Interviewer: An arginine stands out from a loop at this site on the target, an iron-binding zinc finger CDGSH type domain-containing protein. The binder is a nanobody, numbered sequentially rather than by an antibody scheme.

Target: MSASIVPYEDGPLIVRGDFELRTPDGQPIDPGRGTVALCRCGRSAIKPFCDGTHKAVRFKAGTGRESPAPRQDRL

Starting nanobody: QVQLVESGGGSVQAGGSLRLSCAASGNTSSIDSMGWFRQGPGKEREGVASIIIRYGRTYYTDSVKGRFTISQDNAKNTIYLQMNSLKPEDTAMYFCAGADLLGLPLEYEDLYDYWGRGTQVTVSS

Folding the sequences together gives this model.
């Protein structure tokens, strides 16, 4: 089965399913969990995992794909 | 298999205090985080507080900040909710929940895998 990655509004990425977390040189990061919450805000004290700091820093991010401002308004 | 058992609920006058306990048993090595939820009369269940067992990081919903404290006793596989300055609006069934999730699950109900049966807290004026 595949893995899913779901951005929670103003919060972490939630990863479920079959996945690996590794350092860039290939070392595993805490394997064996079915679910992890990954920091999106960049301010967690336990990176790469979410510790709730996004609430304190009022991090803002949506749940979908963001785009830069459109070149032209759509009507 | 994991079982969560709450205790410490009861009736108390407004302004009073209660301490809830949640003891985990079974395959407790699969629980990385725990939390408390509550459901008041006619209301949806809401998150109250959560803690990452390994790191002691905590979250509180705004309505309880400064009044409630979540804590743990790792030797007993138990978390606590110390509830001070109780108000009638704190009246609810309080549920303990556990997560097999690396990271703080906060108030996100869908991130919790295990649930207790609840303990009633009633705050009278």

How do they meet?

Designer: All structures and outcomes here are computed, not measured. That arginine, target R33, forms salt bridges with binder D32 and D100. The binder's CDR3 loop makes backbone hydrogen bonds with target T35, A37 and C50, and also reaches target Y8, I14 and K55.

Interviewer: What does R57→V do in the binder's CDR2?

Designer: Computed binding stays about level. Valine gives up the salt bridge to target D51 but still rests against that residue, so the charge pair seems dispensable here. The starting design remains the running best.

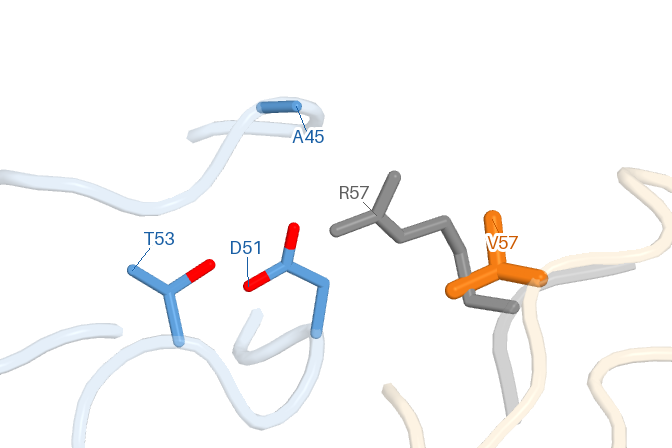
R57→V near target A45, D51 and T53, with the old side chain gray, the new one orange and target residues blue. The close-ups each come from a single predicted structure, whose polar contacts are dashed; the text goes by what most predictions agree on, which may be fewer bonds.

Interviewer: And L102→M + L104→N + E107→D, in CDR3?

Designer: That design comes out ahead in the prediction and becomes the running best. Methionine keeps leucine's contacts with target R33, V36 and F49, and touches P31 in place of D30. Asparagine adds a hydrogen bond to the backbone of target D51, while aspartate preserves the salt bridge to target K55. Binder Y108 also gains contacts with target P12 and H54, though binder R54 loses its salt bridge to D30. The mutations arrive together, so none can take the credit alone.

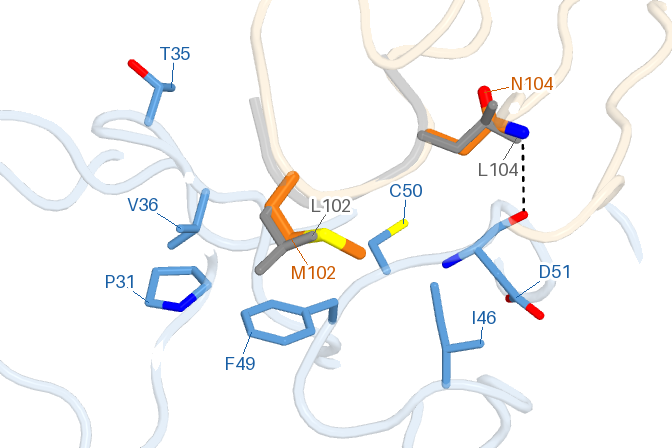
L102→M + L104→N among target P31, V36, F49, C50 and D51.

Interviewer: What about S30→N in CDR1?

Designer: The prediction hardly moves. Serine and asparagine both only graze target R33, so the running best keeps S30.

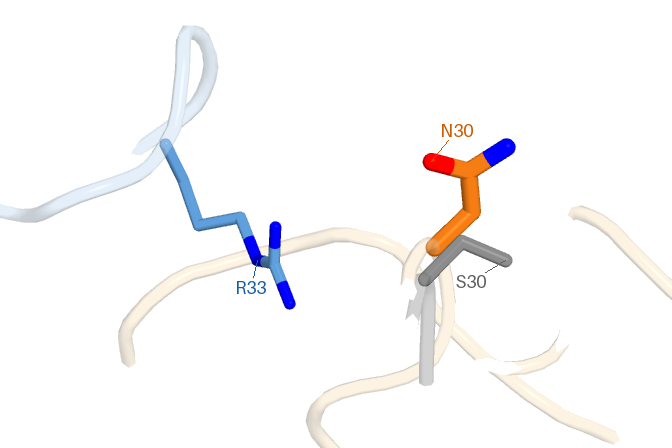
S30→N beside target R33.

Interviewer: How does R57→D + L111→W fare?

Designer: Computed binding drops sharply, and the model finds no reliable way to seat the nanobody. Aspartate would put a negative charge beside target D51, where arginine makes a salt bridge. In CDR3, tryptophan may be too bulky for leucine's place against target Y8 and I14. Either could be responsible, and neither is kept.

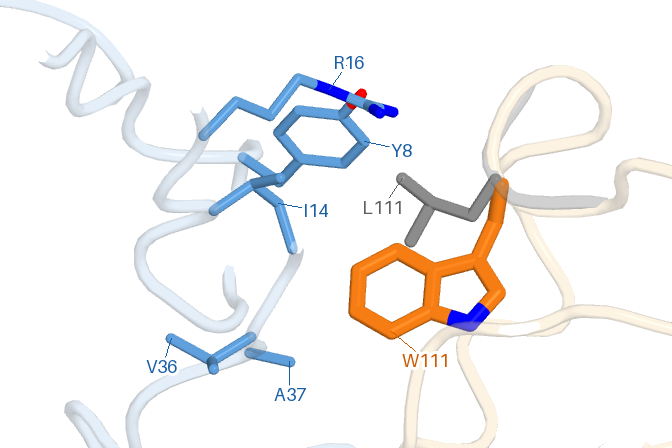
L111→W laid onto the earlier design's pose, near target Y8, I14 and R16.

Interviewer: What happens with Y108→N in CDR3?

Designer: It is predicted to bind about as well as the running best. Asparagine still touches target Y8 but loses tyrosine's contact with target P12 and hydrogen bond to H54. Those appear to add little, though Y108 stays.

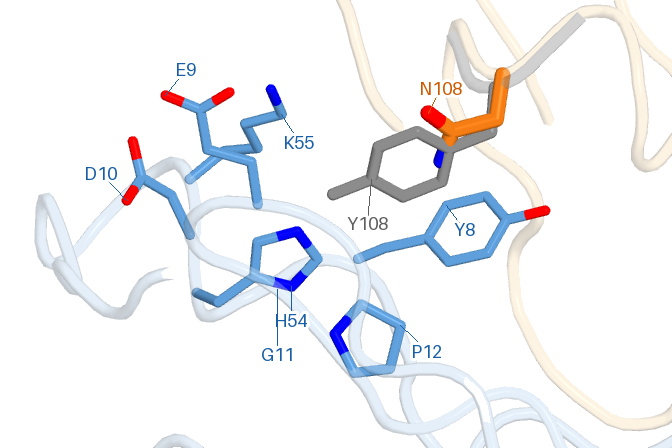
Y108→N with target Y8, P12 and H54.

Interviewer: And I52→M in CDR2?

Designer: This mutation is expected to help, and it joins the running best. Isoleucine touches target D51, whereas the longer, flexible methionine also reaches target I46, a plausible hydrophobic gain. Elsewhere, binder R57 gains a hydrogen bond to target T53 and binder N104 meets target G52, while binder L106 loses touch with target H54.

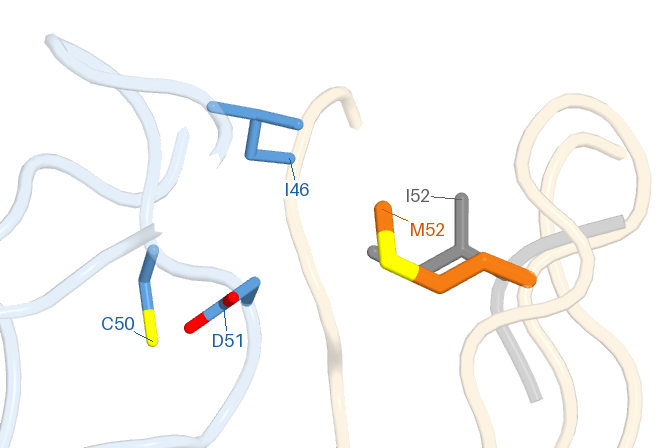
I52→M beside target I46, C50 and D51.

Interviewer: What does D32→R do in CDR1?

Designer: Computed binding goes down, so D32 stays. Arginine hydrogen-bonds to the backbone of target R33 and T35, but aspartate's packing and salt bridge with R33 disappear. Binder R57 and Y59 also lose contacts with the target's helix. A long, positive side chain probably sits poorly this close to R33.

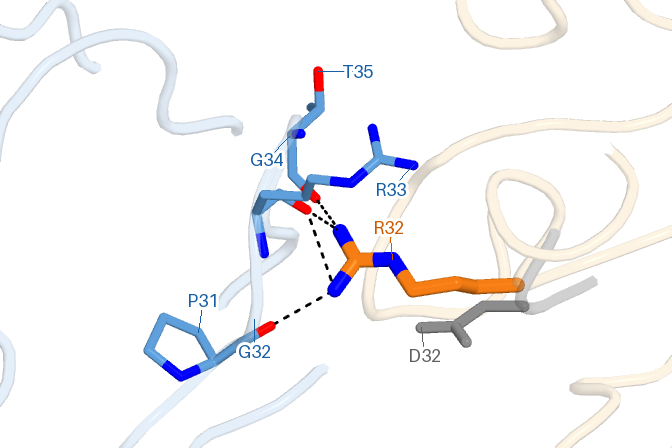
D32→R near target P31, R33 and T35.

Interviewer: And the same side chain nearby, S30→R?

Designer: It makes no real difference to the prediction and is not carried forward. Where serine scarcely reaches target R33, arginine brings a like charge near it. This peripheral position may leave room to tolerate that.

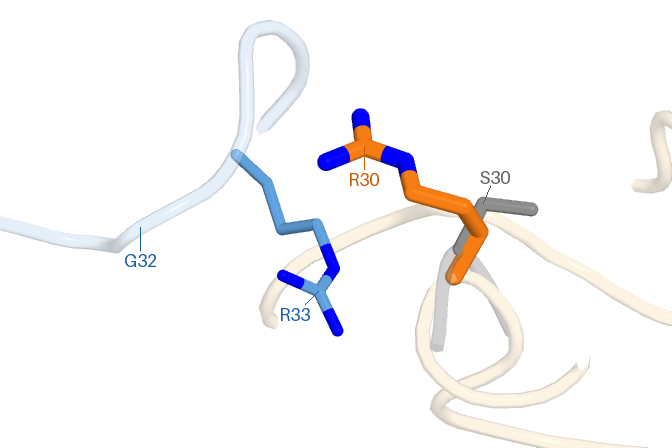
S30→R with target G32 and R33.

Interviewer: What about D110→E in CDR3?

Designer: Computed binding is essentially unchanged. Both acids lie against target Y8 and hydrogen-bond to it, so the extra length seems to offer nothing. The running best retains D110.

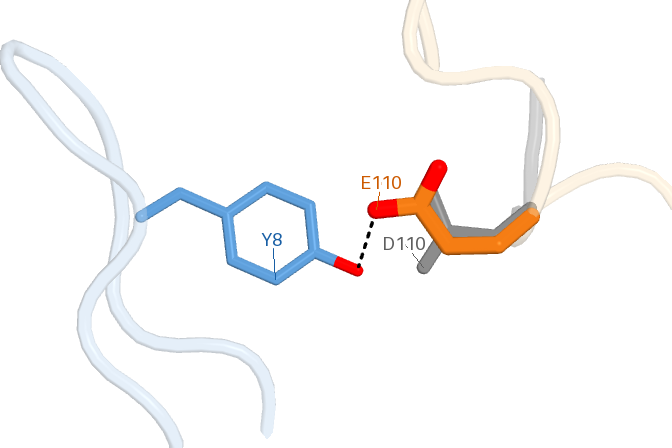
D110→E beside target Y8.

Interviewer: How does D32→R + N104→H compare?

Designer: It falls far behind in the prediction and is set aside. Arginine again loses the salt bridge to target R33, although it finds one with target D30. Histidine keeps the backbone hydrogen bond to target C50 but loses asparagine's hydrogen bond to D51 and its fit against D51 and G52. Since D32→R alone costs less, histidine probably adds to the damage, perhaps because its ring fits this loop poorly.

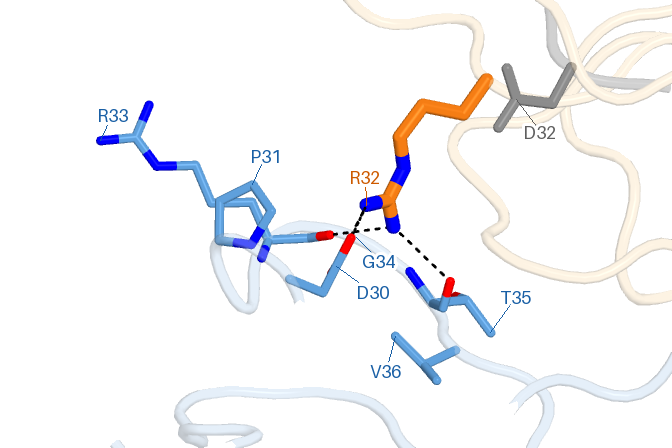
D32→R among target D30, R33 and T35.

Interviewer: What comes of L101→I + L111→Y, both in CDR3?

Designer: The nanobody is much less likely to bind, by the model, and has no dependable placement. In the running best, which keeps both leucines, L101 lies along target T35, V36 and A37, and L111 meets target Y8 and I14. Isoleucine's branching near the backbone or tyrosine's larger ring could spoil those fits, but their effects cannot be separated.

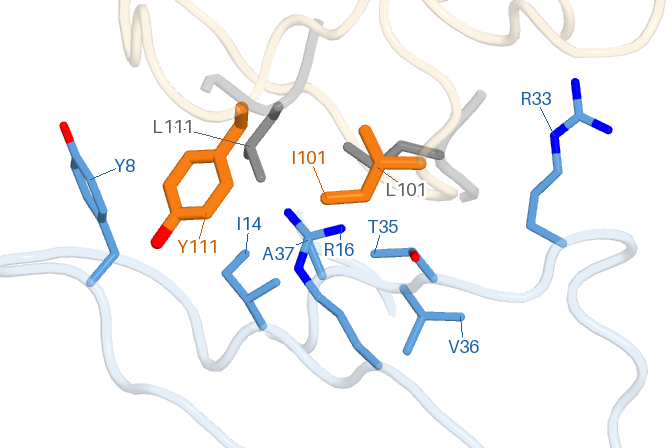
L101→I + L111→Y with target Y8, I14, T35, V36 and A37.

Interviewer: And D32→L + L106→R + D107→A?

Designer: Together they are expected to hurt badly, leaving the complex too uncertain to read new contacts. The design removes the acids that pair with target R33 and K55, and puts a positive charge where leucine rests against K55. That looks like a poor electrostatic match, and none of it carries forward.

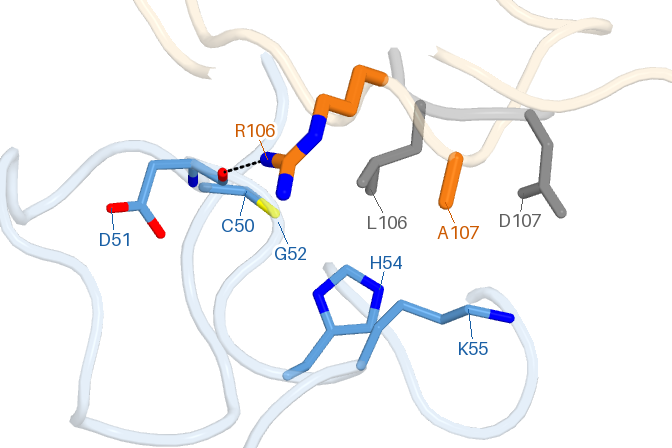
L106→R + D107→A near target G52, H54 and K55.

Interviewer: What about L101→Y + Y108→Q + D110→E?

Designer: Predicted binding is far weaker, with no trustworthy arrangement of the chains, so the running best stands. D110→E alone is neutral, and binder position 108 tolerates asparagine. Suspicion therefore falls on a bulky tyrosine replacing leucine against target T35, V36 and A37, though this design does not isolate it.

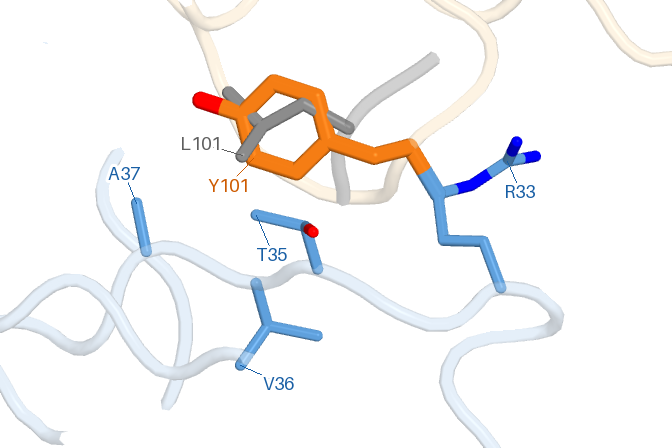
L101→Y beside target R33, T35, V36 and A37.

Interviewer: What does M102→F do?

Designer: It is predicted to bind more weakly, so methionine stays. Phenylalanine keeps the backbone hydrogen bonds and still meets target P31, R33 and F49, but loses V36. Binder N104 also slips away from target G52. Both leucine and methionine reach V36, suggesting that an aliphatic chain follows this surface better than a rigid ring.

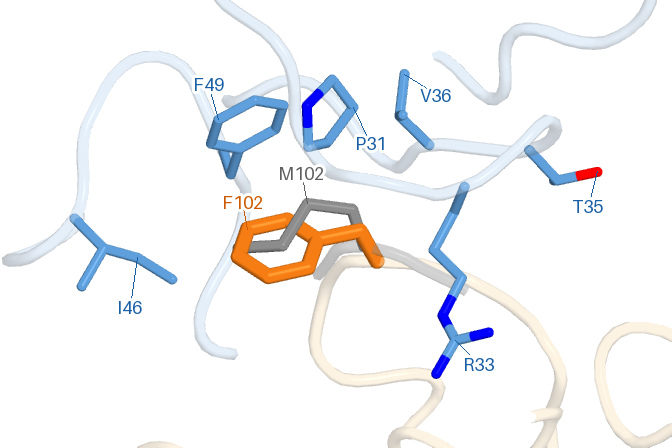
M102→F among target P31, R33, V36 and F49.

Interviewer: And D32→Q + M102→L + D107→W?

Designer: Computed binding falls steeply, no convincing complex emerges, and the design is dropped. Leucine at 102 fits in the starting nanobody, so the likelier causes are the lost salt bridges to target R33 and K55, or tryptophan's bulk.

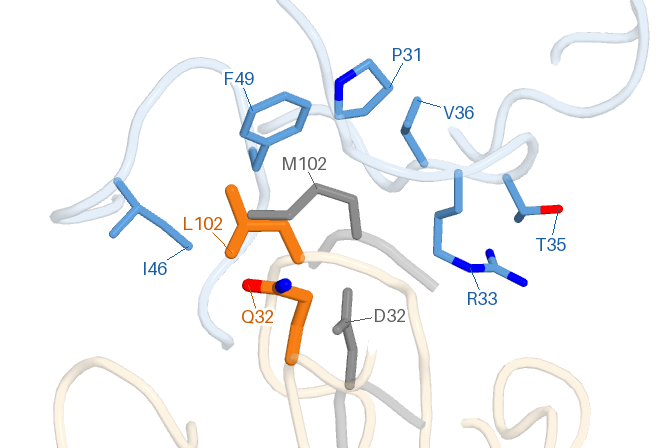
M102→L + D32→Q near target P31, R33, V36 and F49.

Interviewer: How about L106→W + L111→P?

Designer: That pair comes out far behind, and the model cannot settle on a binding position. Tryptophan may crowd target G52 and K55, where leucine fits. Proline constrains the backbone and would probably cover target Y8 and I14 less well. Neither is kept, and the blame could lie with either.

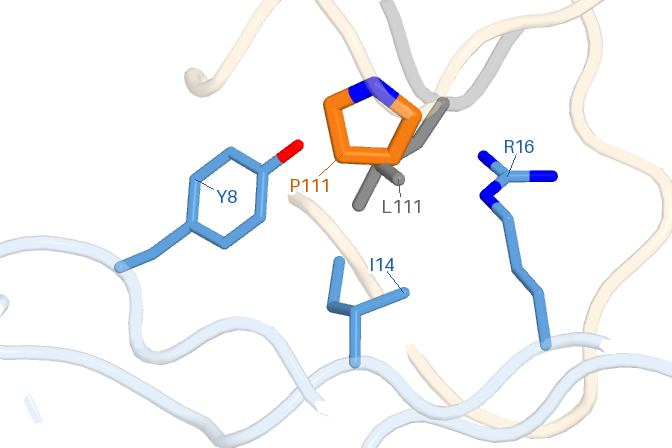
L111→P with target Y8, I14 and R16.

Interviewer: What happens with L106→Q?

Designer: It is expected to hurt, so leucine remains. Glutamine still touches target G52 and K55 and adds hydrogen bonds to target H54 and the G52 backbone, so the contacts do not explain the loss. Possibly those bonds fail to repay the cost of taking a polar amide out of water.

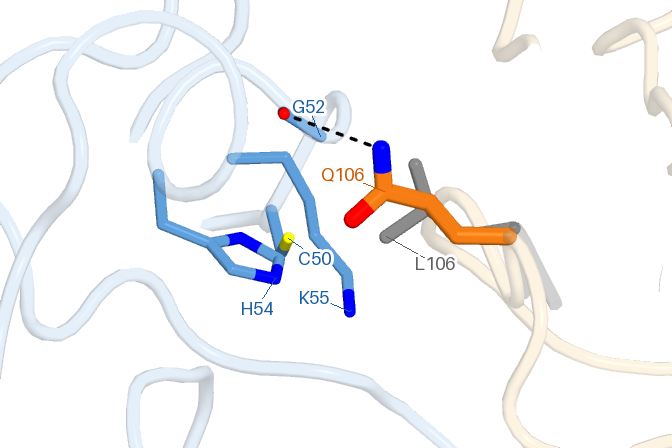
L106→Q beside target G52, H54 and K55.

Interviewer: And D32→T + L106→V?

Designer: This design is predicted to bind much more tightly and becomes the running best. Threonine stays against target R33 without a salt bridge, and valine contacts target H54 and K55 instead of G52 and K55. Binder Y108 now touches K55 too, and D62 in the binder's framework gains a salt bridge with target R58. Compact side chains may let the nanobody settle more favorably, but neither mutation appears alone, so the gain belongs to the pair.

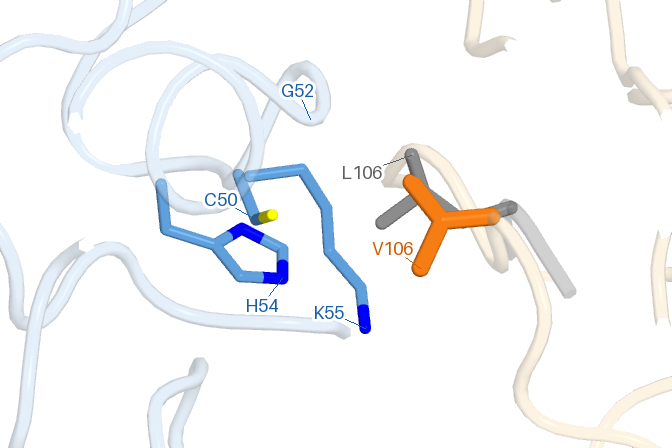
L106→V beside target G52, H54 and K55.

Interviewer: Which design is best overall?

Designer: The one carrying D32→T + I52→M + L102→M + L104→N + L106→V + E107→D. Its computed binding is far above the start's, and its interface is modelled with confidence.

Final nanobody: QVQLVESGGGSVQAGGSLRLSCAASGNTSSITSMGWFRQGPGKEREGVASIMIRYGRTYYTDSVKGRFTISQDNAKNTIYLQMNSLKPEDTAMYFCAGADLMGNPVDYEDLYDYWGRGTQVTVSS

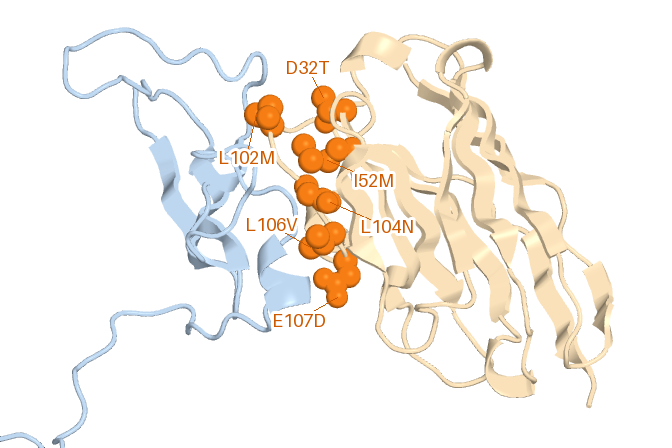
The whole final complex, with the target pale blue, the binder pale orange and side chains that differ from the start as orange spheres.

Interviewer: So what does this target want from a binder?

Designer: The predictions favor a CDR3 that pairs its backbone with target T35, A37 and C50. They favor a flexible hydrophobic side chain at binder position 102, against target V36 and F49, and methionine at binder 52, reaching target I46. As parts of combinations, they favor asparagine at 104 by target D51, threonine at 32 against target R33, and a small hydrophobic residue at 106 on the target's helix. The best design also keeps acids at 100 and 107, facing target R33 and K55, and leucines at 101 and 111. Binder positions 30, 57, 108 and 110 tolerate the single mutations seen here.

The predictions argue against arginine at binder 32, phenylalanine at 102 and glutamine at 106. Less certainly, because the evidence comes from combined mutations, they also discourage histidine at 104, losing the acid at 107, and replacing the leucines at 101 and 111.